# Shaping a minibinder for a Streptomyces CdiI protein

The target is a CdiI immunity protein domain-containing protein from Streptomyces, possibly just one domain of it.

Target sequence: MLDRPALLADHIRRSVAEGLVPAPASPATHGEWHACFPELGQFLGGWFSQDMPDEFDGHEAAVDDYAATTDRRLVARLVGETRELPALGLDEAEYAVGVAELGMEVEVLAPYGPSGWPALVAARLG

Starting binder, 66 residues: SNLFIELYEKFKSGKYSEKERKEMIKLAREMITVAEVLIEEEDSAAALNKLFRIKWILEQIVKELQ

The two are predicted to dock like this:
Amino acid sequence: MLDRPALLADHIRRSVAEGLVPAPASPATHGEWHACFPELGQFLGGWFSQDMPDEFDGHEAAVDDYAATTDRRLVARLVGETRELPALGLDEAEYAVGVAELGMEVEVLAPYGPSGWPALVAARLG
Amino acid sequence: SNLFIELYEKFKSGKYSEKERKEMIKLAREMITVAEVLIEEEDSAAALNKLFRIKWILEQIVKELQ
């Protein structure tokens, strides 16, 4: 007989594996954004705060510093989270809200826009 | 059967007794703890996203019912 934590773990794993997770709704609150995209929030808040221009020579330097100083497993989590963003069905304004809620305090790299720049990050680090 | 899906569907239905409400809170909290362990063990970013979403749903169930 499975103990109770193992039984609950099995049921959660089956939900993940079978796609029986309720369909994603766009996060609406600051807390919801961070719950859905925790590593993206660490990345944006840590490397793309209002201090970024003082600490790094542009967006690419900040991205490269993140990759150079972050455990490879967490970098892989970031890439995966970023690749899940299109499944939310966001328009550009909603993407802009999302990156801001996740802690980005500087403009995204021109000319990529709020949706294009996260995709560029995933491609650079993937 | 899947206890997470059954919990979620019962929560969405709004049809549960006071005894059931308390049982749902307890189960949701247990599942949050288990989800946290699974998150720490998981390497797949797609699976992590789904695990974080399950955890978030369970947290909202606890918040709404308590």
């Amino acid at each position: 007989m499975l103990d109770r934590p193992a039984l609950l773990a099995d049921h959660i794993r089956r939900s993940v594996a079978e796609g029986l997770v309720p369909a994603p709704a766009s996060p609406a609150t600051h807390g919801e954004w961070h719950a859905c995209f925790p590593e993206l929030g660490q990345f944006l808040g840590g490397w793309f705060s209002q201090d970024m221009p003082d600490e790094f020579d542009g967006h690419e330097a900040a991205v490269d510093d993140y990759a150079a100083t972050t455990d490879r497993r967490l970098v892989a989590r970031l890439v995966g989270e970023t690749r899940e963003l299109p499944a939310l069905g966001l328009d550009e304004a909603e993407y802009a809200v999302g990156v801001a809620e996740l802690g980005m305090e500087v403009e995204v790299l021109a000319p990529y826009g709020p949706s294009g720049w996260p995709a560029l990050v995933a491609a650079r680090l993937g | 059967s899947n206890l997470f899906i059954e919990l979620y569907e019962k929560f969405k239905s709004g049809k549960y007794s006071e005894k059931e409400r308390k049982e749902m809170i307890k189960l949701a909290r247990e599942m949050i703890t288990v989800a946290e362990v699974l998150i720490e063990e998981e390497d797949s970013a797609a699976a992590l996203n789904k695990l974080f979403r399950i955890k978030w749903i369970l947290e909202q169930i606890v918040k709404e019912l308590q």

The binder has three helices. Its first two meet a target helix running through Arg4, Leu8, His11 and Ile12, while its first and third share the target's Leu20–Pro24 loop. The turn before helix 3 reaches target Arg73.

All structures and binding effects here are computed rather than measured, and may be mistaken. Each step tests swaps on the parent, the best design so far, and only improvements carry forward.

## Helix 2 and its neighbors

Step 1. Binder Leu38, in helix 2, rests against target Ala9, Ile12 and Arg13. Assume L38F is introduced. Is binding predicted to drop?

Prediction: Yes, it is predicted to drop. Phenylalanine meets the same residues, but contacts shift elsewhere, and binder Ile54 leaves target Ile12. The larger ring probably disturbs an already snug fit.

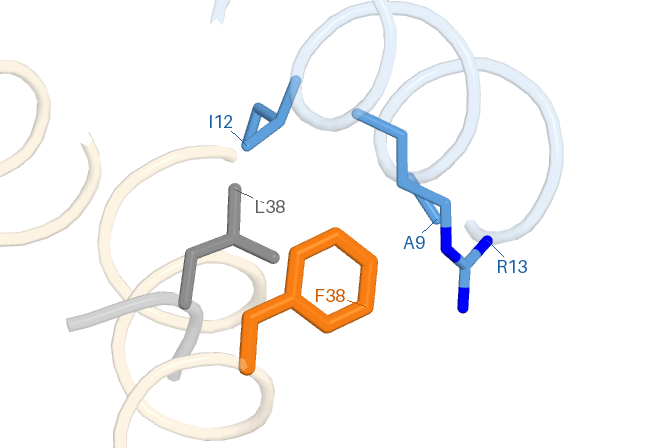
L38F beside target Ala9, Ile12 and Arg13, with the old side chain gray, the new one orange and target residues blue. Dashes in these pictures mark polar contacts in a single prediction; the discussion ignores those that don't recur across predictions.

Step 2. Binder Glu30 forms a salt bridge with target Arg4, binder Ala35 grazes target Ile12, and binder Ala45 has no stable partner. Does the binder attach better after E30F+A35E+A45L?

Prediction: No, it is expected to attach far less well, and cannot be reliably placed on the target. Losing the salt bridge may contribute, though the three swaps cannot be separated.

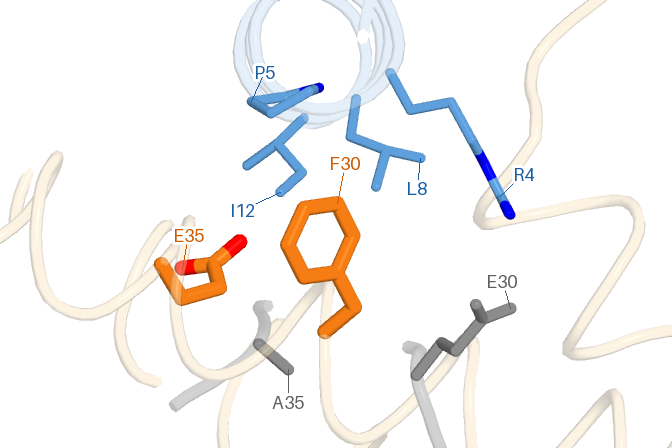
E30F+A35E with target Arg4, Pro5, Leu8 and Ile12.

Step 3. Binder Glu30 and Asp43 pair with target Arg4 and Arg73, respectively, while binder Ile54 lies against target Ile12 and Val21. Does E30Y+D43Q+I54K undermine what the parent does well?

Prediction: Yes, modelled binding suffers greatly, and no dependable arrangement emerges. Removing two salt bridges and pushing a charge into a hydrophobic patch are both plausible causes.

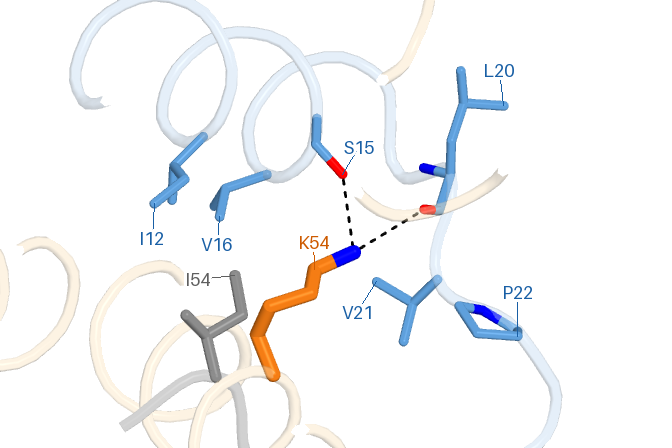
I54K among target Ile12, Val16, Val21 and neighbors.

Step 4. Binder Met31 covers target Leu8 and Ile12, and binder Asn49 touches target Glu84. Suppose M31V+N49D is introduced. Should binding fall?

Prediction: Yes, a fall is predicted, with the binder's position uncertain. Valine may be too short to replace methionine, or aspartate may repel target Glu84.

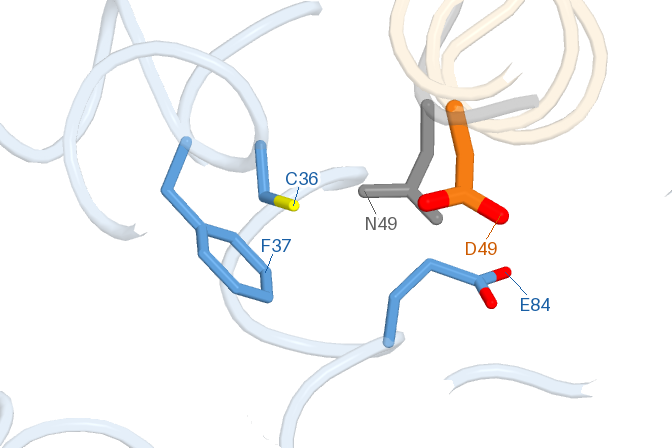
N49D, overlaid on the parent's pose, with target Cys36, Phe37 and Glu84.

## Around the rim

Step 5. Binder Glu40 ends helix 2 and hydrogen-bonds through its backbone to target Arg73. Would you say the binder holds on better with E40Y?

Prediction: No, its computed hold is about as before, so the parent stays. Tyrosine keeps the bond, as expected for a contact made by the backbone.

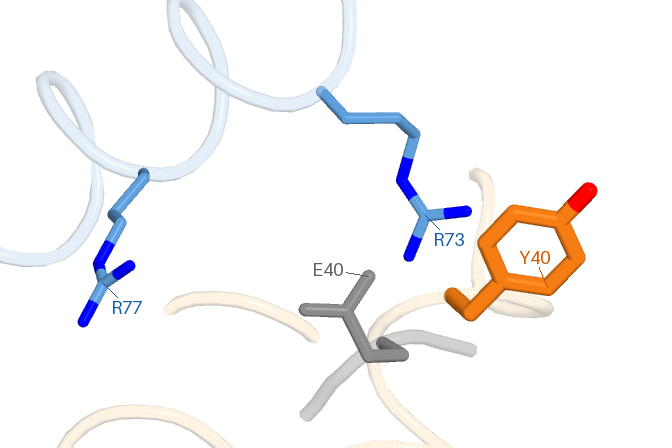
E40Y near target Arg73 and Arg77.

Step 6. Binder Trp56, in helix 3, leans on target Ala35. Does W56R undercut the parent?

Prediction: No, predicted binding keeps pace, though the swap is not retained. Arginine touches target Cys36 instead, and binder Arg53 gains a hydrogen bond to the backbone of target Val21. An aromatic ring seems dispensable here.

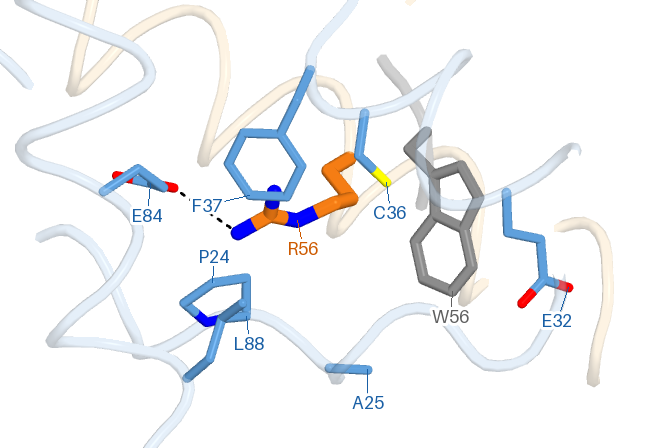
W56R with target Pro24, Cys36, Phe37 and neighbors.

Step 7. Binder Asn2 hydrogen-bonds to target Ser15 and the backbone of target His11. Binder Ala35 only brushes target Ile12, and binder Leu48 makes no lasting contact. Assume N2L+A35I+L48W is made. Is binding expected to weaken?

Prediction: Yes, it is expected to weaken, and the bound geometry is unclear. Leucine cannot supply asparagine's side-chain hydrogen bonds, although added bulk at the other positions could also matter.

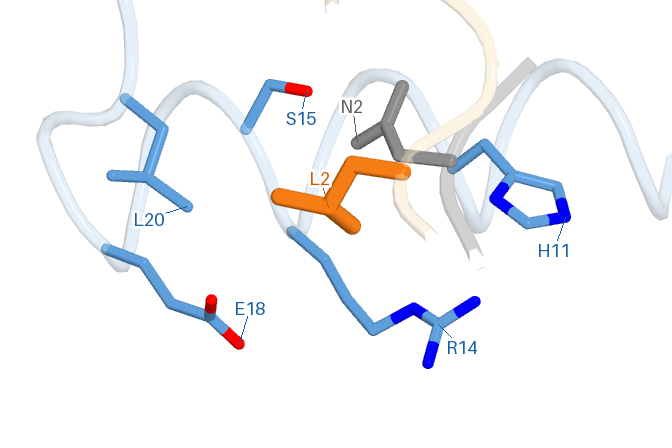
N2L beside target His11, Arg14 and Ser15.

Step 8. Binder Asp43, in the turn, pairs with target Arg73, while binder Ala45 has no regular partner. Could you say whether D43E+A45D helps the binder attach?

Prediction: Yes, it is modelled to attach better, and both swaps enter the parent. Binder Glu43 gives up the old salt bridge and merely skims target Arg72, but binder Asp45 forms a salt bridge with that arginine and touches target Ala76. Binder Ile39 and Leu48 now engage target Arg73, and binder Arg53 bonds to the backbone of target Cys36. The new charge pair may seat this edge more closely, though neither swap is tested alone.

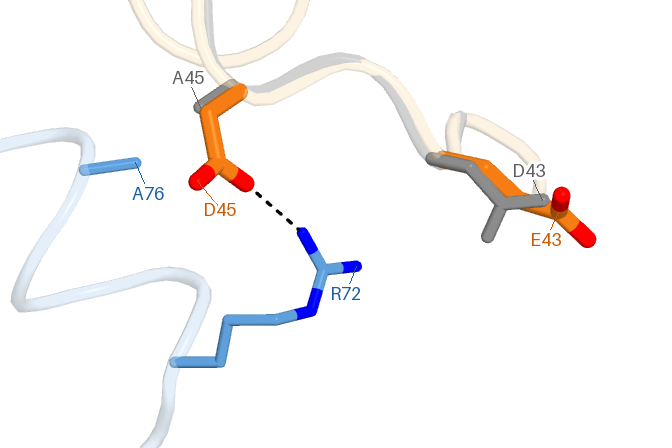
D43E+A45D with target Arg72 and Ala76, the parent overlaid on the variant's pose.

## Helix 1 and the wider bundle

Step 9. Binder Phe4 sits against target Pro22, and binder Glu30 pairs with target Arg4. Does F4Y+E30I undermine the parent's grip?

Prediction: Yes, the predicted grip weakens. Tyrosine only grazes target Ser15, Leu20 and Pro22, while isoleucine trades the salt bridge for contact with target Leu8. Binder Lys50 also leaves target Val21. Either looser loop packing or the missing charge could be responsible.

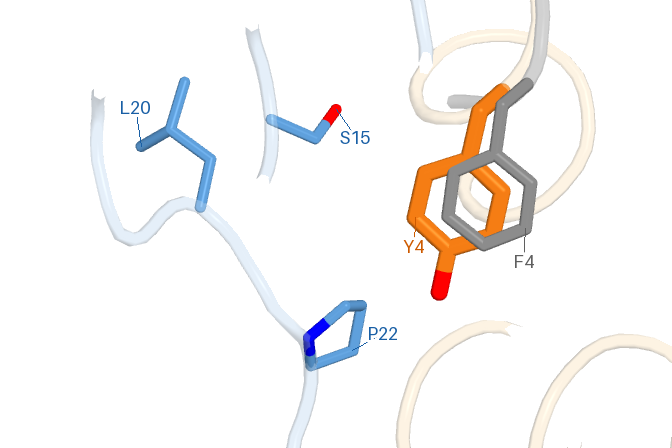
F4Y near target Ser15, Leu20 and Pro22.

Step 10. Binder Leu3 contacts target His11, binder Glu40 bonds through its backbone to target Arg73, and binder Phe52 lies along target Arg73 and Arg77. Imagine introducing L3F+E40Y+F52R. Does binding drop?

Prediction: Yes, a steep drop is predicted, without a trustworthy placement. E40Y is neutral on the earlier parent, so suspicion falls on the bulkier ring at binder position 3 or the positive charge placed beside two target arginines.

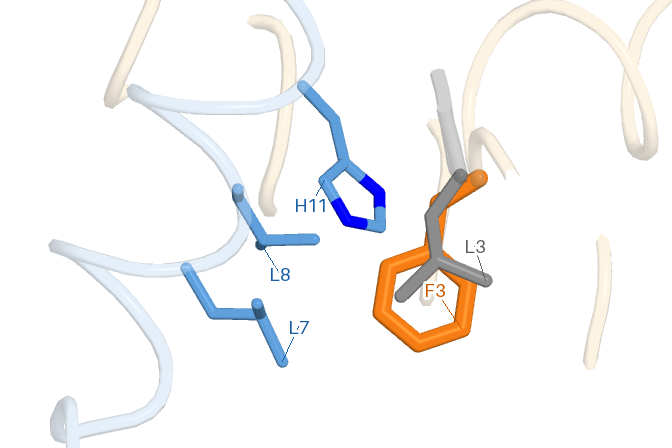
L3F with target Leu7, Leu8 and His11.

Step 11. Binder Arg29, in helix 2, has no consistent contact with the target. Does the binder attach better after R29K?

Prediction: Yes, it is predicted to attach far better, and R29K joins the parent. Lysine also lacks a stable partner, and the only added contact is between binder Leu48 and target Ala76. The contacts do not explain so large a gain.

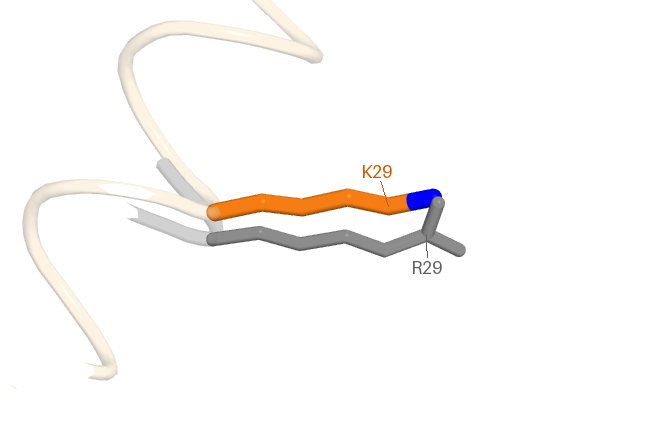
R29K, with no target residue close enough to draw.

Step 12. Binder Trp56 now touches target Pro24, Ala35 and Cys36 and hydrogen-bonds to that alanine's backbone. Binder Lys26 and Glu64 have no lasting target contacts. Does K26Q+W56Q+E64D erode the parent's strengths?

Prediction: No, it builds on them with better computed binding, and all three swaps carry forward. Binder Gln56 keeps the hydrogen bond and the contacts with target Ala35 and Cys36. Its amide can apparently stand in for tryptophan's ring NH, but the gain belongs to the swaps as a group.

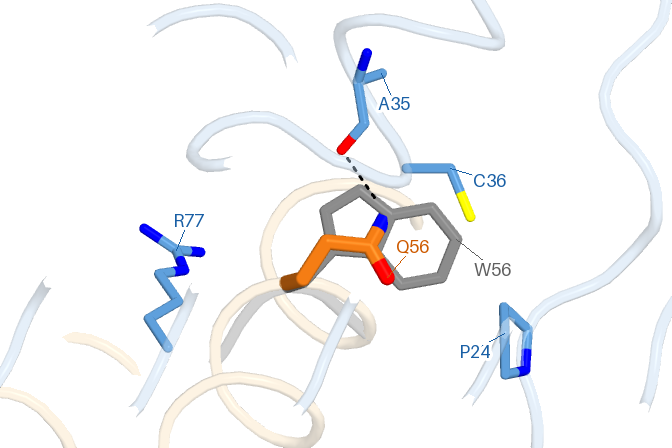
W56Q with target Pro24, Ala35, Cys36 and Arg77.

## The hydrophobic face and its charged borders

Step 13. Binder Leu27, in helix 2, nestles against target Leu8. Assume L27E is introduced. Is binding predicted to decline?

Prediction: Yes, it is predicted to decline sharply. Glutamate gains a salt bridge with target Arg4 but abandons target Leu8. A second acid for that arginine probably cannot repay the lost hydrophobic contact.

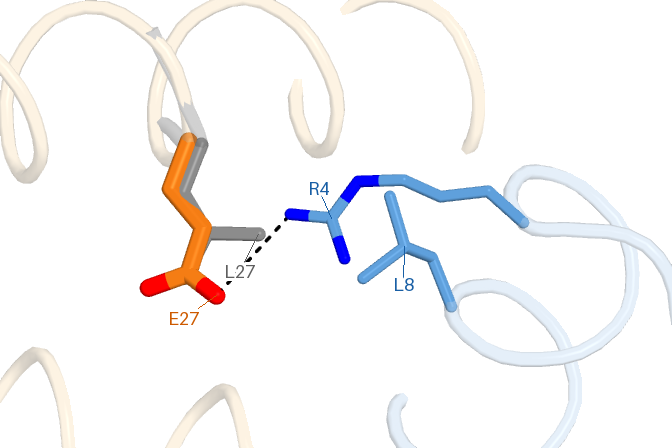
L27E beside target Arg4 and Leu8.

Step 14. Binder Tyr8, in helix 1, rests on target Pro22. Would you expect better attachment with Y8F?

Prediction: No, modelled attachment is far poorer. Phenylalanine still meets the proline, though binder Gln56 loses its packing against target Ala35. The tyrosine hydroxyl seems to matter, but the contacts do not show why.

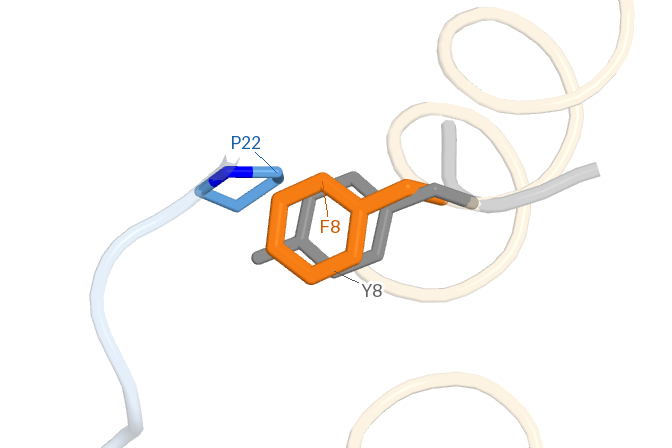
Y8F with target Pro22.

Step 15. Binder Leu3 touches target His11, and binder Gln56 engages target Ala35 and Cys36. Does L3I+Q56R undermine the parent?

Prediction: Yes, predicted binding is much worse. Isoleucine keeps the histidine contact and adds target Leu7 and Leu8. Arginine bonds to the backbone of target Cys36 but sits near positively charged target Arg77. Repulsion may hurt in this parent, yet arginine is tolerated here in step 6, so L3I could also be responsible.

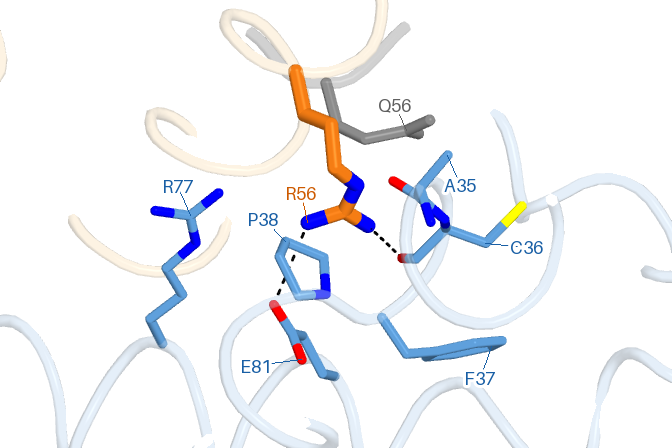
Q56R among target Ala35, Cys36, Arg77 and neighbors.

Step 16. Binder Glu30 pairs with target Arg4, and binder Asn49 now touches target Gly80. Suppose E30N+N49W is made. Should binding fall?

Prediction: Yes, it is computed to fall. Tryptophan spreads across target Arg77, Gly80 and Glu84, but asparagine loses the salt bridge and scarcely reaches target Leu8. Binder Leu27 and Gln56 also lose packing. These losses probably outweigh the added surface.

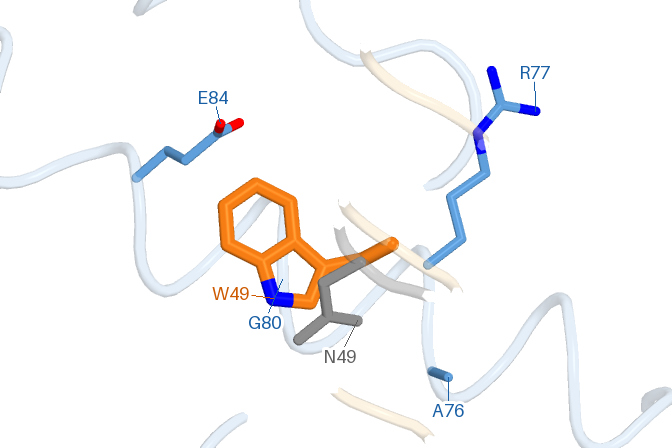
N49W with target Ala76, Arg77, Gly80 and Glu84.

## The whole interface

The best design comes from step 12. It carries K26Q+R29K+D43E+A45D+W56Q+E64D, has a confidently modelled interface, and is predicted to bind far better than the start.

Final binder: SNLFIELYEKFKSGKYSEKERKEMIQLAKEMITVAEVLIEEEESDAALNKLFRIKQILEQIVKDLQ

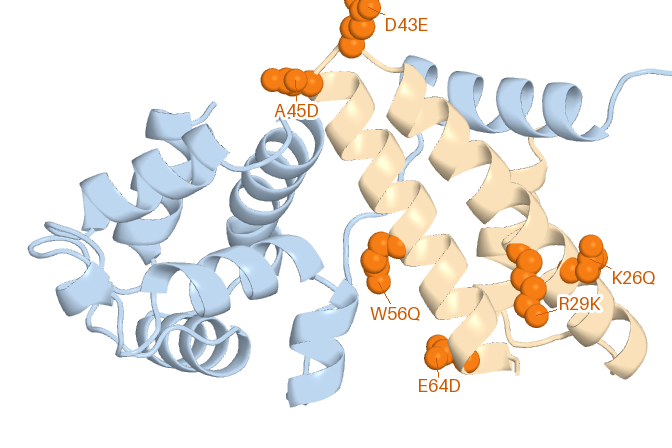
The final complex, target pale blue and binder pale orange, with side chains that differ from the start as orange spheres.

The predictions favor an aliphatic center, with binder Leu27, Met31, Val34, Leu38, Leu51 and Ile54 covering the target helix around Leu8, Ile12 and Val16. Binder Phe4, Tyr8 and Ile57 gather around target Pro22, with tyrosine preferred to phenylalanine at position 8.

Around that center, the favored design places acids at binder positions 30 and 45 for target Arg4 and Arg72, and binder Arg53 opposite target Glu84. Amides at binder positions 2 and 56 hydrogen-bond to the target backbone, while binder Leu48 and Phe52 lie along target Arg73. These roles rest on modelled contacts and combined swaps. Lysine at binder position 29 is favored on its own, for unclear reasons.

The predictions argue against a charge at binder position 27 or a bulky ring at 38 and, less directly, against removing binder Glu30 or placing positive charges near target Arg73 and Arg77.